Client: The target is a YdhG-like domain-containing protein from Bacteroidota: MEDELSPLDAYFAARPEPERSCLHFLRRLILQLDPAMTEAWKYRMPFYYLHGKMFCYLRHHRQYRQPYIGIMEGRRLSHPLLLAEGRARVRILLVDPHQDLDAGTISSILLEARRFYPN

The starting antibody Fv, numbered sequentially along each chain, is: VH: QVQLVQSGAEVKKPGSSVKVSCKASGYTSNLYVINWVRQAPGQGLEYLGIIRPAIGVTNYNEKFKGRVTITADKSTSTAYMELSSLRSEDTAVYYCARQELFVSRRSEPKEVWGQGTMVTVSS VL: DVVMTQSPLSLPVTLGQPASISCRSSQSLLYSESLIERYWFQQRPGQSPRRLIYQISKRSSGVPDRFSGSGSGTDFTLKISRVEAEDVGVYYCMQQMIWLITFGQGTKLEIK

Consultant: All structures and effects on binding here are computed predictions, not measurements.

Client: The first candidate is heavy Ser104Met + light Leu35Trp. The serine grazes target Phe25 and Asp100, and the leucine rests against target Arg27 and Leu31. Would the pair compromise the antibody's hold?

Consultant: Yes, it is predicted to, so the starting design remains the parent sequence. No reliable bound arrangement emerges, so contacts cannot explain the loss or assign it to either substitution.

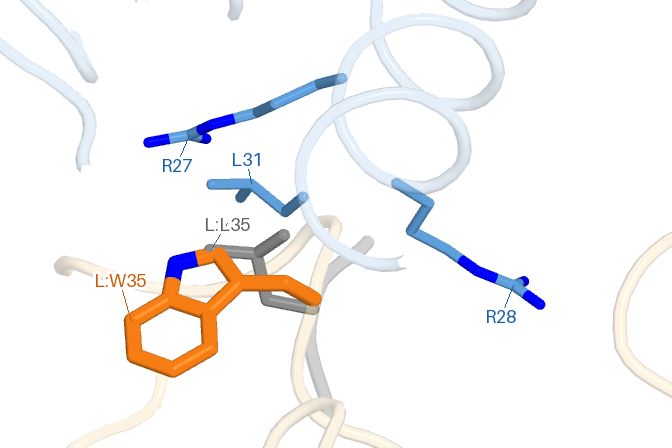
Light Leu35Trp is shown with the old side chain gray, the new one orange, and target Arg27, Arg28 and Leu31 blue. The close-ups each come from a single predicted structure, whose polar contacts are dashed; the description keeps to bonds found in a majority of the models.

Client: Heavy Leu101, in CDR-H3, only brushes target Gln32. Does Leu101Phe compromise binding?

Consultant: No, it is a predicted improvement and becomes the parent sequence. The phenylalanine lies against Gln32, probably because its broad ring covers more of that side chain. Light Ser34 loses a hydrogen bond to target His24.

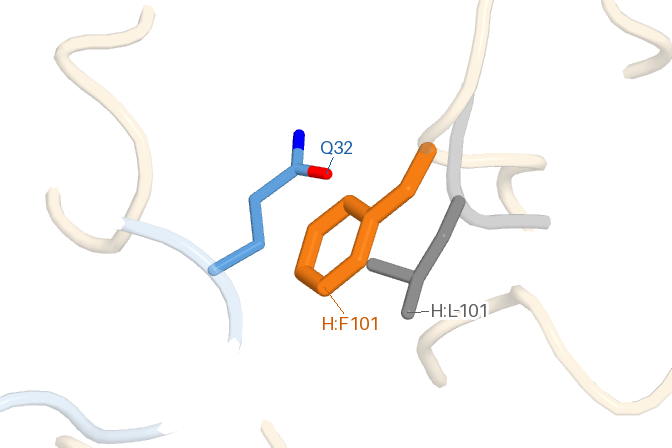
Heavy Leu101Phe is shown with target Gln32.

Client: Heavy Ala54, in CDR-H2, has no consistent target contact. Does Ala54Glu lose or gain affinity?

Consultant: It gains predicted affinity and is carried forward. The glutamate merely skims target Leu111, while light Ile98 picks up contact with target Leu31. These small changes do not clearly explain the gain.

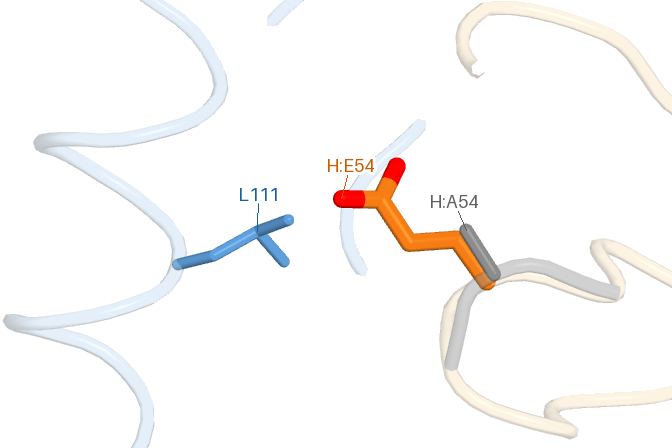
Heavy Ala54Glu is shown with target Leu111.

Client: Heavy Leu31, in CDR-H1, touches target Ala103, and heavy Ile55, in CDR-H2, touches target Leu111. Would Leu31Phe + Ile55Thr loosen the hold?

Consultant: Yes, the modelled hold is far weaker, and both are dropped. The threonine still meets Leu111, but the phenylalanine sits against target Gly104 and Ser107. Heavy Val103 loses target Ala103, and heavy Arg105 loses a hydrogen bond to target Ser21. This pair alone cannot show which substitution is responsible.

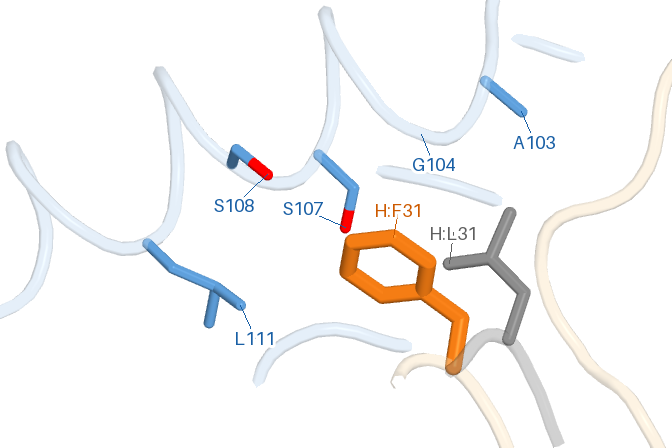
Heavy Leu31Phe is shown with target Ala103, Gly104, Ser107, Ser108 and Leu111.

Client: Does heavy Leu31Phe alone, replacing that same contact with target Ala103, compromise binding?

Consultant: Yes, predicted binding is far worse, so the leucine stays. The ring again meets target Gly104 and Ser107, and the same CDR-H3 contacts vanish, although others form. This substitution is enough for a large loss, perhaps because its bulk against the target helix unsettles CDR-H3.

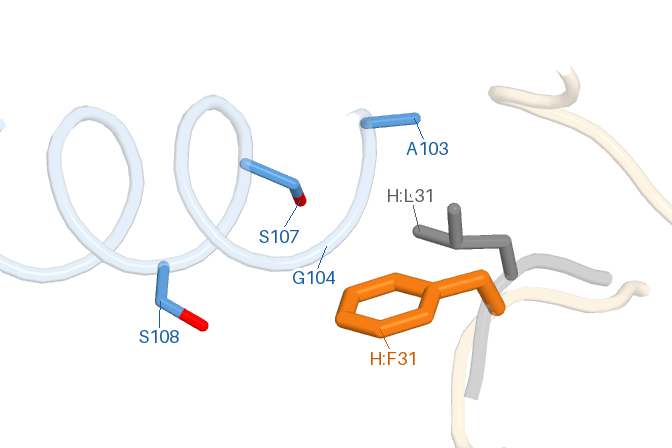
Heavy Leu31Phe is shown with target Ala103, Gly104, Ser107 and Ser108.

Client: Heavy Ser104, in CDR-H3, now hydrogen-bonds to target Asp100. Is affinity lost or gained with Ser104Leu?

Consultant: Predicted affinity falls, and the parent sequence stands. The leucine trades that bond for contact with target Ser21, Cys22 and Leu101. Heavy Phe102 leaves target Phe25, and heavy Arg105 bonds to the backbone of target Pro97 instead of Ser21. A larger side chain here seems to displace its neighbours.

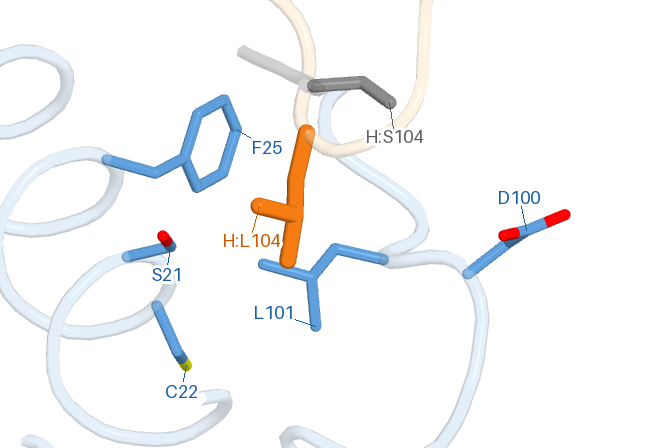
Heavy Ser104Leu is shown with target Ser21, Cys22, Phe25, Asp100 and Leu101.

Client: Heavy Phe101 lies against target Leu29 and Gln32. Would Phe101Tyr weaken the hold?

Consultant: Unlikely; the computed hold is about the same, so phenylalanine is kept. Tyrosine still covers Gln32 and hydrogen-bonds to its backbone, but the Leu29 contact goes, as does the bond from heavy Ser104 to target Asp100. The gains and losses may cancel.

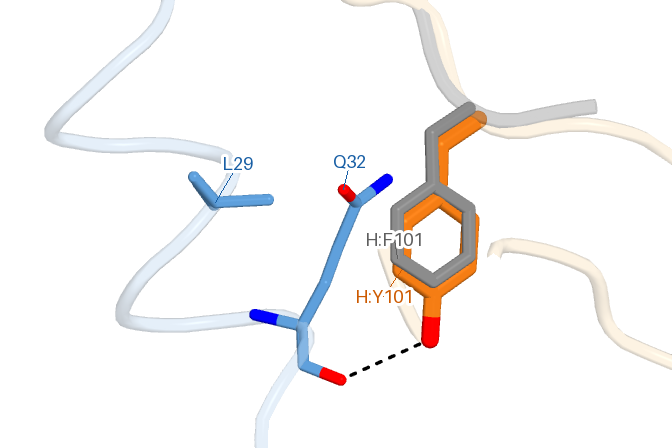
Heavy Phe101Tyr is shown with target Leu29 and Gln32.

Client: In CDR-H3, heavy Val103 contacts target Leu29 and Ala103. Heavy Arg105 forms a salt bridge with target Glu17, hydrogen-bonds to Ser21 and leans on Ser21 and Phe25. Does Val103Phe + Arg105Phe compromise binding?

Consultant: Yes, it is predicted to, and neither is kept. Heavy Phe103 scarcely reaches target Phe25, while heavy Phe105 meets target Ser21 and Leu101. Losing the valine's fit or the arginine's polar bonds could each contribute.

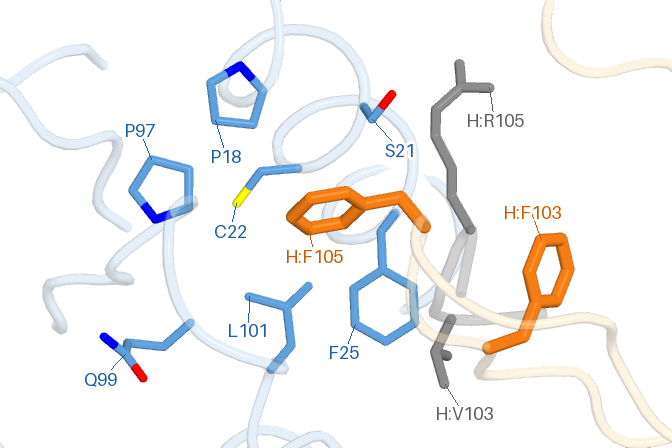
Heavy Val103Phe + Arg105Phe is shown with target residues including Ser21, Cys22, Phe25 and Leu101.

Client: Does heavy Arg105Phe by itself, replacing those contacts with target Glu17, Ser21 and Phe25, lose or gain affinity?

Consultant: It loses predicted affinity, so arginine stays. The ring settles against target Ser21, Cys22 and Phe25, but nonpolar contact apparently cannot replace a charged, hydrogen-bonding side chain here.

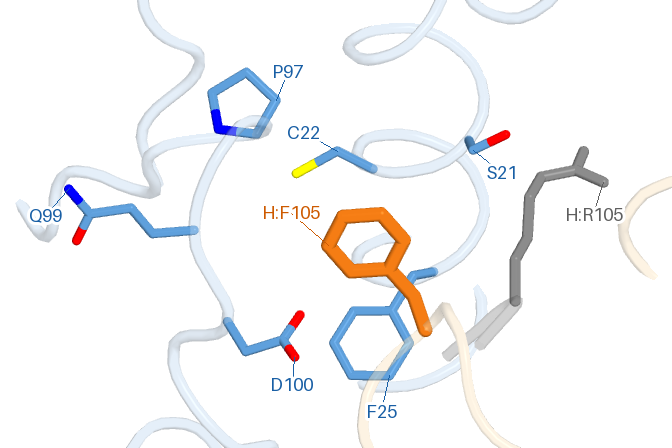
Heavy Arg105Phe is shown near target Ser21, Cys22 and Phe25, with the old binder overlaid on the new pose.

Client: Next door, heavy Arg106 forms a salt bridge with target Asp100. Would Arg106Lys compromise the hold?

Consultant: Probably not; the modelled hold is about equal, and the parent sequence is unchanged. Lysine hardly reaches Asp100, and heavy Ser104 also loses its bond to that aspartate, suggesting that neither interaction is essential.

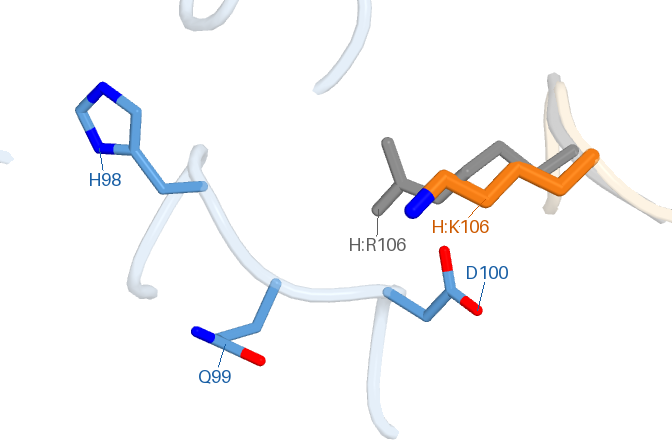
Heavy Arg106Lys is shown with target His98, Gln99 and Asp100.

Client: Heavy Phe102, in CDR-H3, rests on target Phe25, and light Ile98, in CDR-L3, on target Arg28, Leu31 and Gln32. Does heavy Phe102Gly + light Ile98Arg compromise binding?

Consultant: Yes, the predicted loss is large, and both are discarded. Glycine makes only glancing contacts. The arginine keeps target Leu31 and hydrogen-bonds to the target backbone at Leu31 and Met37, while heavy Arg52 loses its bond to target Gln32. Removing the ring may leave a gap, and positive charge near target Arg28 may be unfavorable, but the effects cannot be separated.

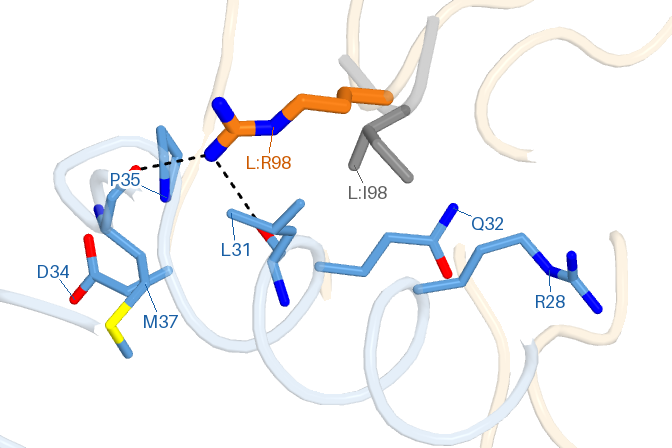
Light Ile98Arg is shown with target Arg28, Leu31, Gln32, Asp34, Pro35 and Met37.

Client: Heavy Arg52, in CDR-H2, hydrogen-bonds to target Ser107 and the Gln32 backbone, while heavy Arg105 engages target Glu17, Ser21 and Phe25. Does Arg52Leu + Arg105Phe lose or gain affinity?

Consultant: It loses a great deal of predicted affinity and is set aside. The leucine only brushes target Gln32 and Leu33, and the phenylalanine meets target Cys22, Phe25 and Pro97. Heavy Leu31 and Val103 both leave target Ala103. Arg105Phe is already unfavorable alone, and removing both arginines' bonds together may deepen the loss.

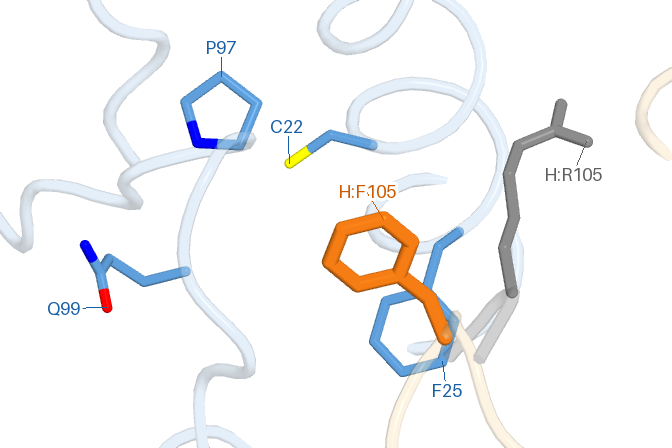
Heavy Arg105Phe is shown near target Cys22, Phe25, Pro97 and Gln99, with the old binder overlaid on the new pose.

Client: Would heavy Arg52Leu + Ile55Thr loosen the hold? The arginine bonds to target Gln32 and Ser107, and the isoleucine touches target Leu111.

Consultant: Unlikely; the hold is predicted to tighten, and this becomes the parent sequence. The leucine grazes target Leu33, and the threonine lies against target Arg114. Heavy Phe102 moves from target Phe25 to Gln32, Leu33 and Ser107, while heavy Leu31 and Val103 release target Ala103. The ring plausibly takes space the arginine vacates. Neither substitution earns sole credit, and each also appears in a much poorer pairing.

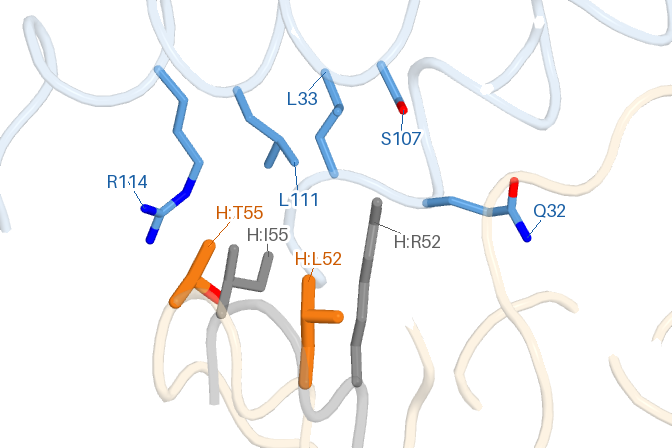
Heavy Arg52Leu + Ile55Thr is shown with target Gln32, Leu33, Ser107, Leu111 and Arg114.

Client: Heavy Asn59, in CDR-H2, touches target Pro35, and heavy Phe102 now covers target Gln32, Leu33 and Ser107. Does Asn59Glu + Phe102Glu compromise binding?

Consultant: Yes, computed binding is far worse, so neither is adopted. Heavy Glu59 hardly meets Pro35, heavy Glu102 lies against target Phe25 instead, and the light chain loses packing against target His24 and Arg28. Carboxylates probably suit these uncharged spots poorly, though each one's share is unknown.

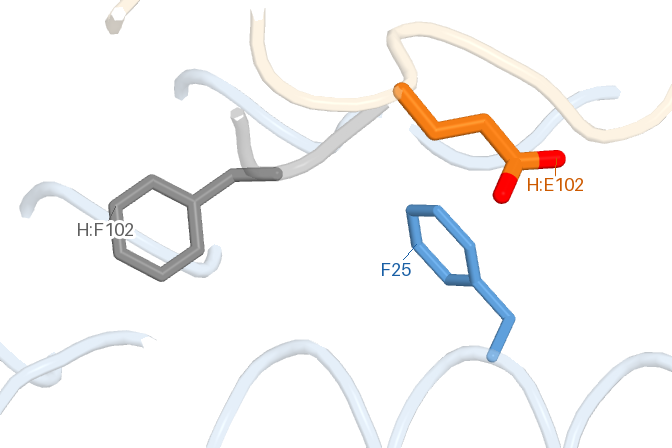
Heavy Phe102Glu is shown near target Phe25, with the old binder overlaid on the new pose.

Client: Light Ser32, in CDR-L1, skims target Asp9 and Arg27. Is affinity lost or gained with Ser32Trp?

Consultant: Neither, by prediction, so serine stays. Tryptophan finds no lasting target contact, which suggests a peripheral position where bulk adds little.

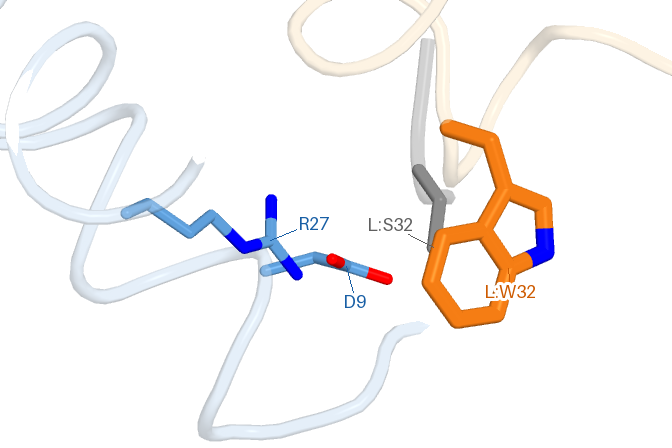
Light Ser32Trp is shown with target Asp9 and Arg27.

Client: Which candidate ranks highest overall?

Consultant: The one carrying heavy Arg52Leu + Ala54Glu + Ile55Thr + Leu101Phe. It is predicted to bind far better than the start, with a confidently modelled interface. Its sequence is: VH: QVQLVQSGAEVKKPGSSVKVSCKASGYTSNLYVINWVRQAPGQGLEYLGIILPETGVTNYNEKFKGRVTITADKSTSTAYMELSSLRSEDTAVYYCARQEFFVSRRSEPKEVWGQGTMVTVSS VL: DVVMTQSPLSLPVTLGQPASISCRSSQSLLYSESLIERYWFQQRPGQSPRRLIYQISKRSSGVPDRFSGSGSGTDFTLKISRVEAEDVGVYYCMQQMIWLITFGQGTKLEIK

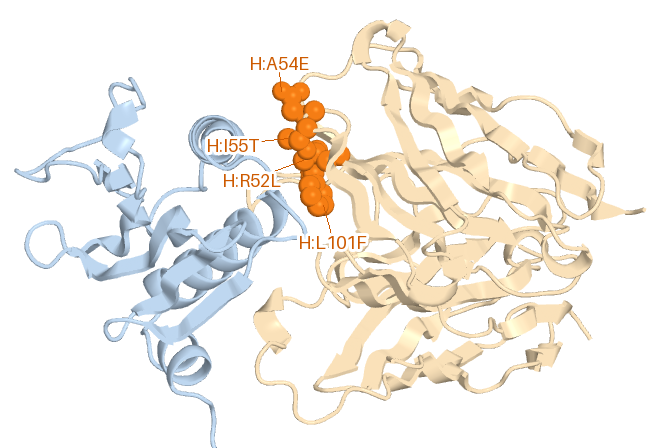
The whole final complex is shown with the target pale blue, the binder pale orange, and side chains that differ from the start as orange spheres.

Client: What does this target want from a binder?

Consultant: The predictions favor aromatic and aliphatic side chains around the helix end at target Leu31 to Leu33: phenylalanine or tyrosine at heavy 101, with heavy Phe102, light Leu35 and light Ile98, although those three are varied only in pairs. They also favor a small serine at heavy 104, bonding to the target backbone, and arginine at heavy 105, which ends up against target Phe25. In CDR-H2 they prefer heavy Glu54, and heavy Leu52 together with Thr55.

Light Trp99 against target Gln32, Asp34 and Pro35, and the salt bridge from light Glu37 to target Arg28, appear in both the starting and final models but go untested. Heavy 106 tolerates lysine, and light 32 tolerates tryptophan. The predictions argue against phenylalanine at heavy 31 or 105, leucine at heavy 104, and combinations that strip the ring from heavy 102 while adding charge to the interface.